Engineer: The target is a stress-response A/B barrel domain-containing protein from Actinomycetes.

Target sequence: MTVHMGMLTLVETSTLADRESIRDGLEALVGVVPGLEKADVHFDLGLKDGNAALVFAMTFDSEESWRGYGAHPAHVAVIQERIAPVLASKSFVQIDGPLA

Starting nanobody, numbered sequentially along the chain: QVQLVESGGGVVQTGDSLMLSCTVSGHISFIDKVGWFRQTPRKQREFVAAISIGDGSTIYGNSVKGRFTVSRDNAKNMVYLRMNSLKPEDTAVYFCAVFTPLADDPGDPYDYVYWGQGTQVTVSS

Co-folded model of the target and the binder:
Amino acid sequence: MTVHMGMLTLVETSTLADRESIRDGLEALVGVVPGLEKADVHFDLGLKDGNAALVFAMTFDSEESWRGYGAHPAHVAVIQERIAPVLASKSFVQIDGPLA
Amino acid sequence: QVQLVESGGGVVQTGDSLMLSCTVSGHISFIDKVGWFRQTPRKQREFVAAISIGDGSTIYGNSVKGRFTVSRDNAKNMVYLRMNSLKPEDTAVYFCAVFTPLADDPGDPYDYVYWGQGTQVTVSS
């Protein structure tokens, strides 16, 4: 299994509704994107200034499924409609899964 | 949706120059980079060059560095690939595509979307 994890930092004008929209969009990809088995999205607790706004972990059945995810039309729609308008920065990693 | 259309391909001689254009239309907000790839039959698409729409920074594939120049005209929503000192091994179908904001490898064709139909470049000996 391959887990694609990321932290997104959002612009200062972003709101809780923006984070919820991103989470809902990413979670909705399960059952739509081939090989995407799980989407875990969690918001930062706000315990320190400068933290990313949210973290996601997208669990794929294979590396090949993960390679098809980036350009999948449903994922691209989430990026363009929900993420890009409020995105300040990002950081990603791919690791062996599953996460516990 | 975003649409990309390549133009400017053709048949040229070894050592010639050629300029390709990529017209970008549709919902073009939030485009990070436009990239150029090329493909010959039975091979994967090879990264050629990319340019950031925001700051104009450029990235080149090793096989074309020093010979090709990518540029942009944001007012016209155009991206250009200037190909100098062309060689027979540059013969390919050339594609432009959009690198998404969440992508992380400008050289990986899997990080690009909205691929154009391609334009043929043929370099004769």

Analyst: All structures and binding outcomes here come from computation, with no experimental measurement behind them.

Engineer: The first round pairs T100V and A103V in the binder's CDR3. The starting design has no reliable pose, so neither residue has known contacts. Is predicted binding lower or higher afterward?

Analyst: Lower. The variant has no reliable pose either, and the two mutations can't be judged separately. The starting design remains the incumbent, the best so far.

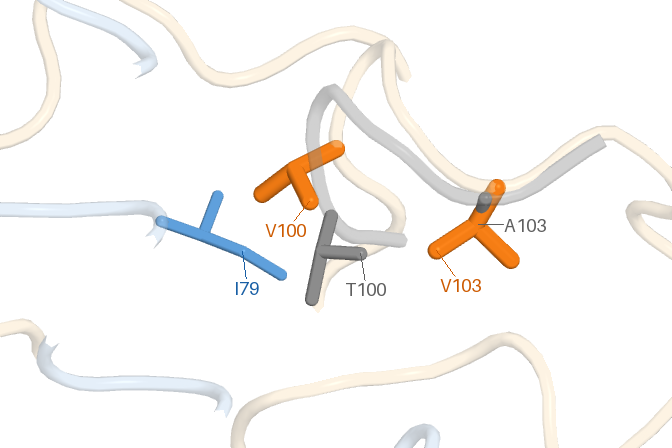
T100V and A103V near target I79, with old side chains in gray, new ones in orange and target residues in blue. Each close-up shows one of several predicted models, with close polar atoms joined by dashes; the text goes by what most predictions agree on, which may be fewer bonds.

Engineer: True or false: Y114W, at another CDR3 position without established contacts, would favor binding in the model.

Analyst: False; predicted binding is about the same. The tryptophan does rest against V76 and Q80 on a target helix, but that brings no clear advantage, and the incumbent stays.

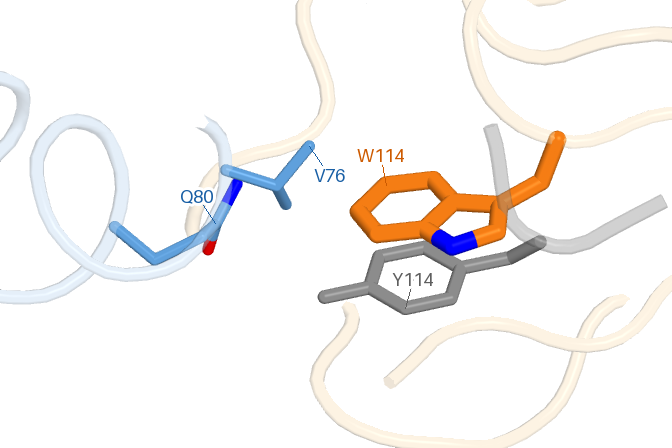
Y114W with target V76 and Q80.

Engineer: L102N replaces a CDR3 leucine whose partners are also undefined. My colleague expects poorer binding than the incumbent's. Is that the prediction?

Analyst: Yes. The pose is still uncertain, so I can only infer that a small polar amide is a poor substitute for a hydrophobic side chain here.

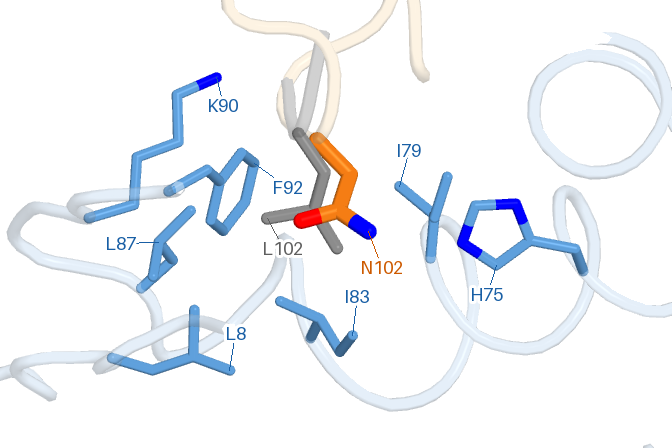
L102N with target L8, H75, I79, I83, L87, K90 and F92.

Engineer: Take T100W alone, from the same unplaced threonine. Claim: variant and incumbent are predicted to bind about equally.

Analyst: False; the variant is predicted to bind worse. Tryptophan offers far more surface, but no dependable pose emerges to explain the loss.

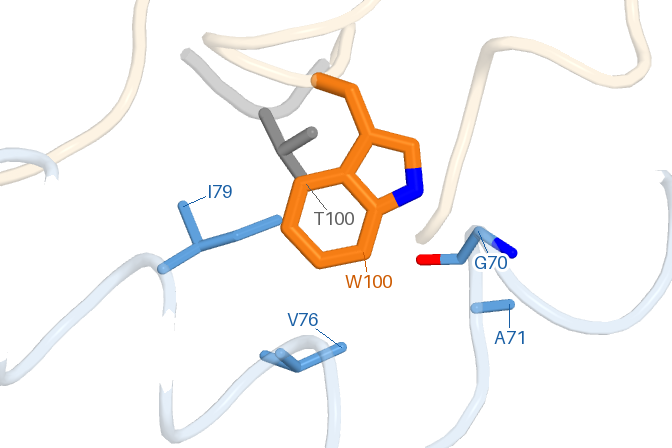
T100W with target G70, A71, V76 and I79.

Engineer: Y114F removes the hydroxyl from the tyrosine, which still has no assigned partner. Is modelled binding worse or better?

Analyst: Neither; it is essentially unchanged, and the pose stays unresolved. The position seems to tolerate different aromatic rings. The incumbent keeps its tyrosine.

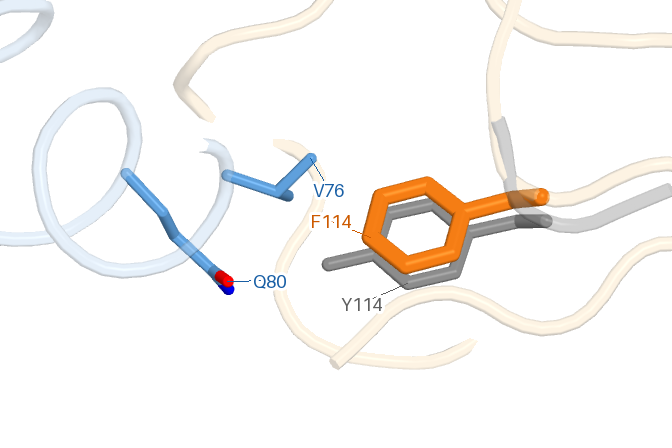
Y114F with target V76 and Q80.

Engineer: Evaluate the effect on predicted affinity of Y112T, at a CDR3 tyrosine with no known contacts.

Analyst: Predicted affinity decreases. The large ring may support the loop in a way threonine can't, but with no trustworthy pose that is a guess.

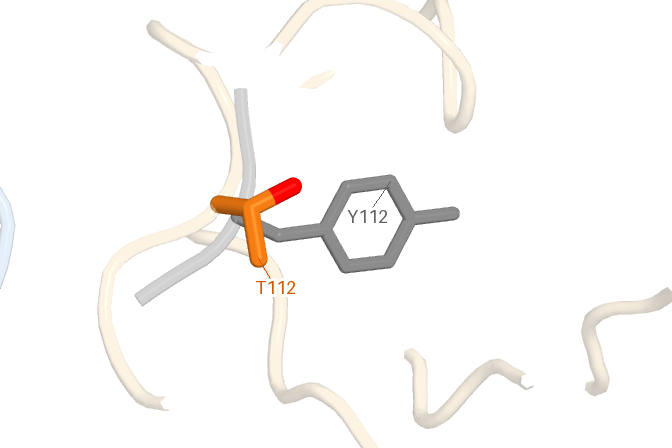
Y112T, with the old binder laid onto the new pose and no target residue close enough to draw.

Engineer: A103G removes the methyl group from the unplaced alanine. Is computed binding lower or higher?

Analyst: Lower. Glycine may make the loop floppier, though there are no reliable contacts to check that against.

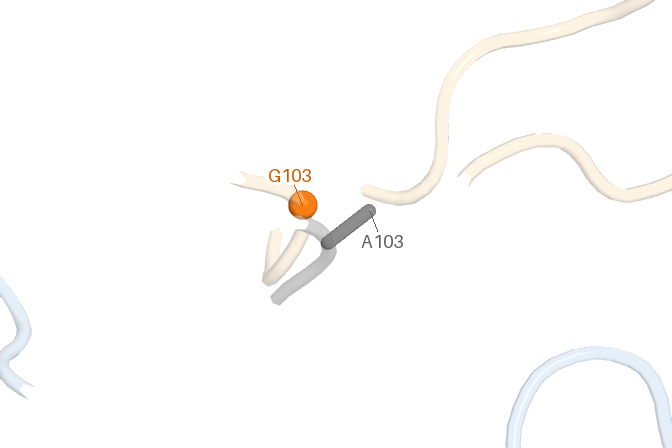
A103G, with no target residue close enough to draw.

Engineer: D108W replaces a CDR3 aspartate whose role is so far unknown. True or false: the model would favor it over the incumbent.

Analyst: False; it is predicted to weaken binding. The pose remains uncertain, and either the lost charge or the added bulk could be responsible.

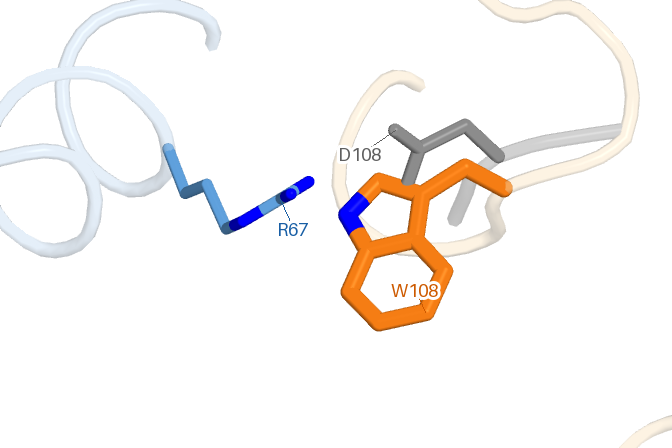
D108W with target R67.

Engineer: D108F puts a smaller ring in place of that same unplaced aspartate. Is my colleague right to expect poorer binding than the incumbent's?

Analyst: Yes, according to the prediction, again without a settled pose. Both aromatics lose, which suggests this position prefers something small or acidic.

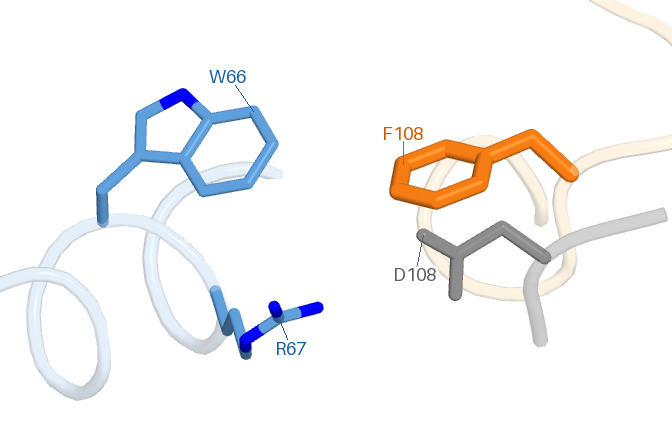
D108F with target W66 and R67.

Engineer: The next round combines D32E in CDR1 with D104Q in CDR3, neither aspartate having defined contacts. Claim: predicted binding is about equal to the incumbent's.

Analyst: False; the variant is predicted to bind far better and becomes the incumbent. It has a credible pose on the target's strands: E32 forms a salt bridge with K90, while Q104 lies against F92 and hydrogen-bonds to Q94. Glutamate's extra carbon plausibly helps it reach the lysine, and neutral glutamine may sit more comfortably than aspartate beside an aromatic ring. They arrive together, so neither gets sole credit.

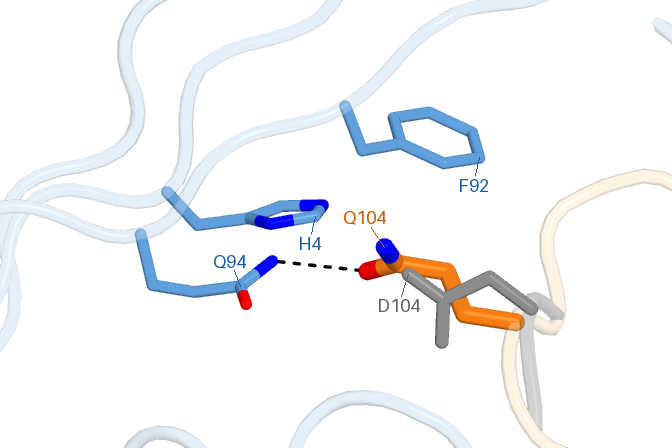
D104Q with target H4, F92 and Q94.

Engineer: In this pose, binder L102 packs against target I79, I83 and F92, and binder D108 pairs with target R67. Is predicted binding worse or better with L102I and D108N together?

Analyst: Far worse, and the pose is no longer reliable. Isoleucine branches next to the backbone and may fit that hydrophobic patch badly, while asparagine can't form the salt bridge. This round can't divide the blame, and both mutations are dropped.

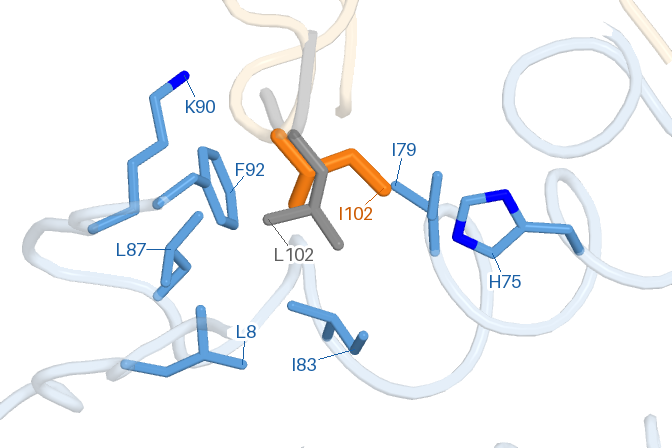
L102I, with the variant laid onto the earlier design's pose, beside target L8, H75, I79, I83, L87, K90 and F92.

Engineer: Y110, in CDR3, leans against R67 on a target helix. Evaluate the effect of Y110R on predicted affinity.

Analyst: It decreases. The arginine still touches R67, but now two positive charges sit close together, and their repulsion is the likely cost. The tyrosine stays.

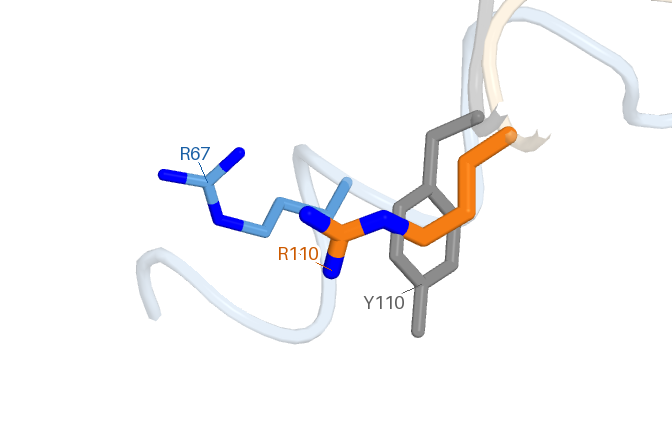
Y110R with target R67.

Engineer: Now L102M, at the leucine that meets target I79, I83 and F92. Is modelled binding lower or higher?

Analyst: Higher, so this is the new incumbent. Methionine keeps those contacts and also reaches L8 and F56 on the target's strands. Its long, flexible chain probably threads deeper into the hydrophobic pocket between helix and sheet. The gain comes even though binder D108 loses its salt bridge to R67, so that pair seems dispensable here.

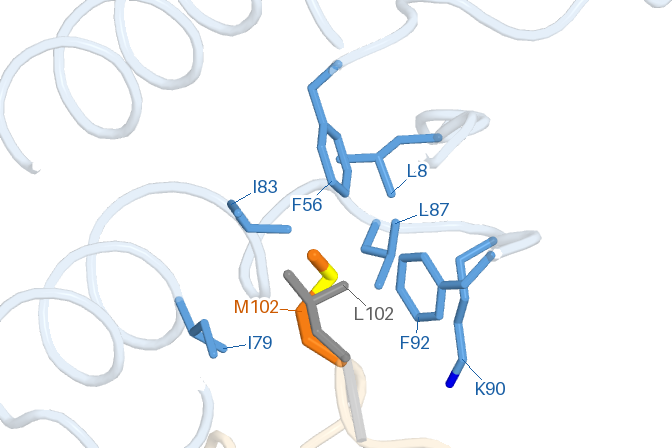
L102M with target L8, F56, I79, I83, L87, K90 and F92.

Engineer: Binder Y112 only grazes target A71. True or false: Y112N would favor binding in the model.

Analyst: False; predicted binding is worse. Asparagine also just brushes A71, and binder P101 even gains contact with target L87, so the contacts don't explain the loss. Since threonine also fared worse, the tyrosine may help shape the loop. It stays.

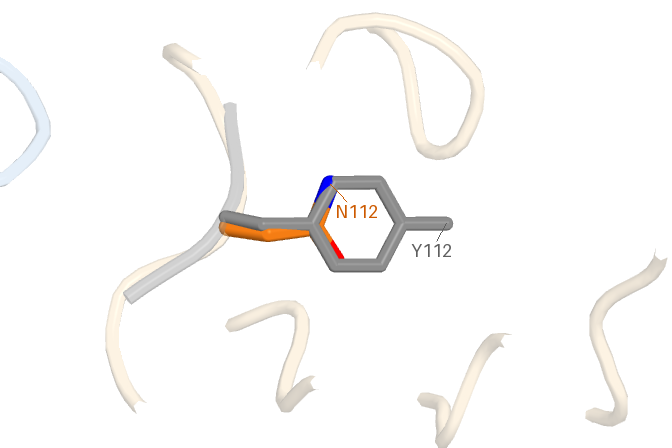
Y112N, with no target residue close enough to draw.

Engineer: P101, in CDR3, makes a backbone hydrogen bond to target K90. My colleague thinks P101I binds more poorly than the incumbent. Do the predictions agree?

Analyst: No, it is predicted to bind more strongly and takes over as incumbent. Isoleucine keeps the backbone bond and adds packing against target I79, I83, A84 and L87, where the helix runs into a loop. Binder F30, in CDR1, also gains contact with I79. The larger side chain likely covers hydrophobic surface that proline's compact ring leaves exposed.

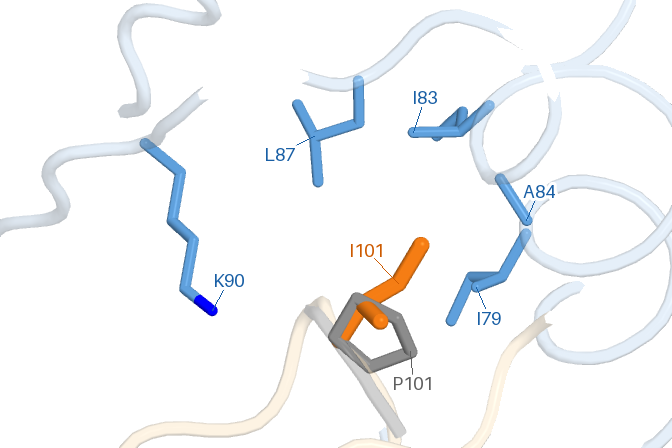
P101I with target I79, I83, A84, L87 and K90.

Engineer: Y110R comes up again on this incumbent, where the tyrosine still rests on target R67. Claim: the two are predicted to bind about equally.

Analyst: True. The arginine still lies against the like-charged R67, but now also forms a salt bridge with target E64, which may offset the repulsion. Meanwhile binder F30 loses contact with V76 and I79. A mutation's effect can evidently depend on the surrounding design. With no net gain, Y110 stays.

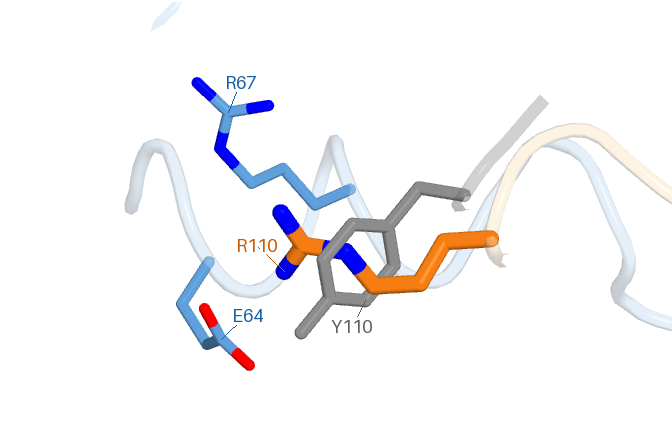
Y110R with target E64 and R67.

Engineer: Binder Y114 now sits against target V76. Is computed binding worse or better with Y114F?

Analyst: Neither; it is about the same. Phenylalanine keeps the V76 contact, although binder F30 loses its own. The ring seems to do the packing, with little help from the hydroxyl. The incumbent is unchanged.

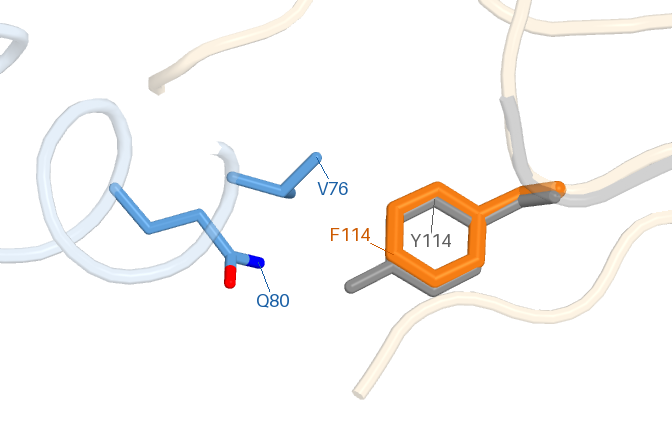
Y114F with target V76 and Q80.

Engineer: M102 touches target L8, F56, I79, I83 and F92. Evaluate the effect of M102F on predicted affinity.

Analyst: It decreases. Phenylalanine reaches the same residues, but binder F30 loses I79 and binder I101 loses I83. The rigid ring probably fits only by pushing its neighbors away from the helix, so methionine stays.

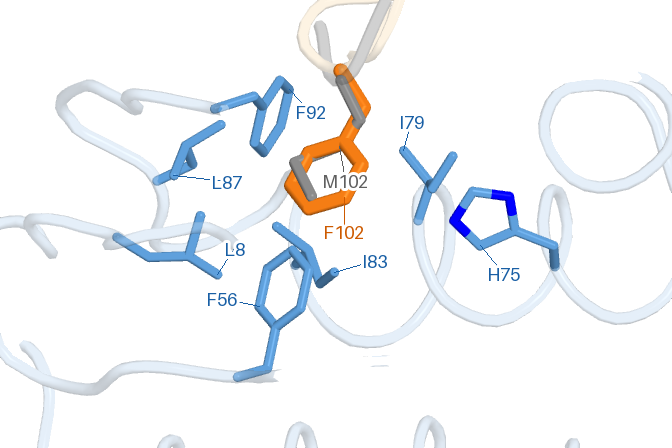
M102F with target L8, F56, H75, I79, I83, L87 and F92.

Engineer: And M102I, replacing that methionine in the same pocket? Is predicted binding lower or higher?

Analyst: Much lower. Isoleucine retains I79 and F92 but loses L8, F56 and I83. Its shorter, branched chain apparently can't reach into the pocket. That makes isoleucine a plausible culprit in the earlier L102I and D108N round, though it doesn't clear D108N.

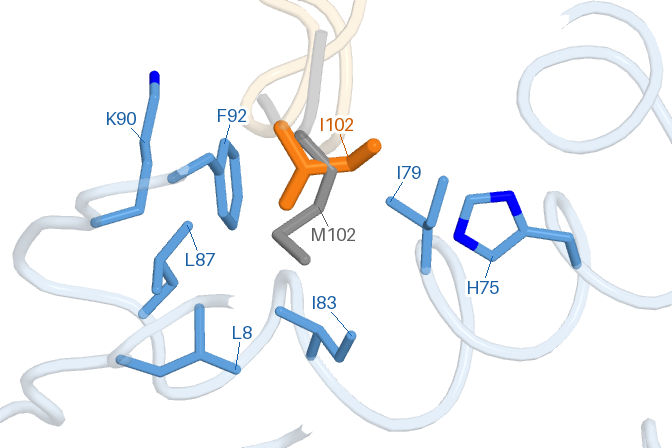
M102I with target L8, H75, I79, I83, L87, K90 and F92.

Engineer: Which design is best overall?

Analyst: The one carrying D32E, P101I, L102M and D104Q. It is predicted to bind far better than the start, with a confidently modelled interface.

Final sequence: QVQLVESGGGVVQTGDSLMLSCTVSGHISFIEKVGWFRQTPRKQREFVAAISIGDGSTIYGNSVKGRFTVSRDNAKNMVYLRMNSLKPEDTAVYFCAVFTIMAQDPGDPYDYVYWGQGTQVTVSS

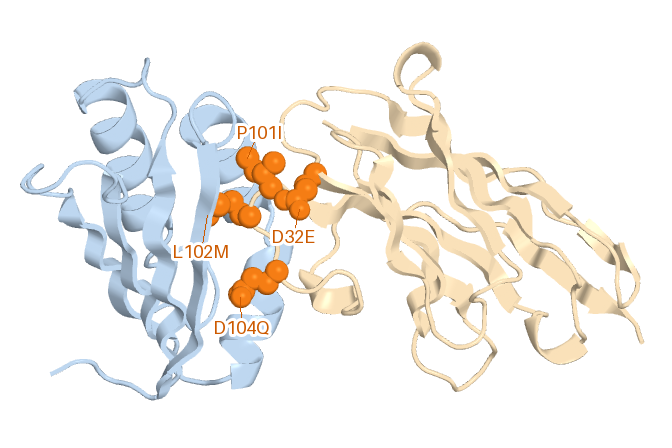
The whole final complex, with the target in pale blue, the binder in pale orange and side chains that differ from the start as orange spheres.

Engineer: What does this target want from a binder?

Analyst: The predictions favor filling the hydrophobic pocket of target L8, F56, I79, I83 and F92 with a long, flexible side chain, here binder M102. Beside it, they favor isoleucine at 101, covering I79, I83, A84 and L87 while its backbone bonds to K90. On the strands, they favor E32 and Q104 as a pair: an acid for target K90, and a neutral amide for F92 and Q94.

Around that core, binder F30 lies on V76, I79 and Q80, binder Q1 and H27 hydrogen-bond to Q80, and binder V113 meets A71, though no round tests these positions. At 114, facing V76, each aromatic tried does about equally well.

The predictions favor keeping Y112 and avoiding asparagine, isoleucine or phenylalanine at 102. Arginine at 110, next to target R67, at best breaks even. With less certainty, since those rounds lack reliable poses, they also argue against tryptophan at 100, glycine at 103, valines at both together, and aromatics at 108.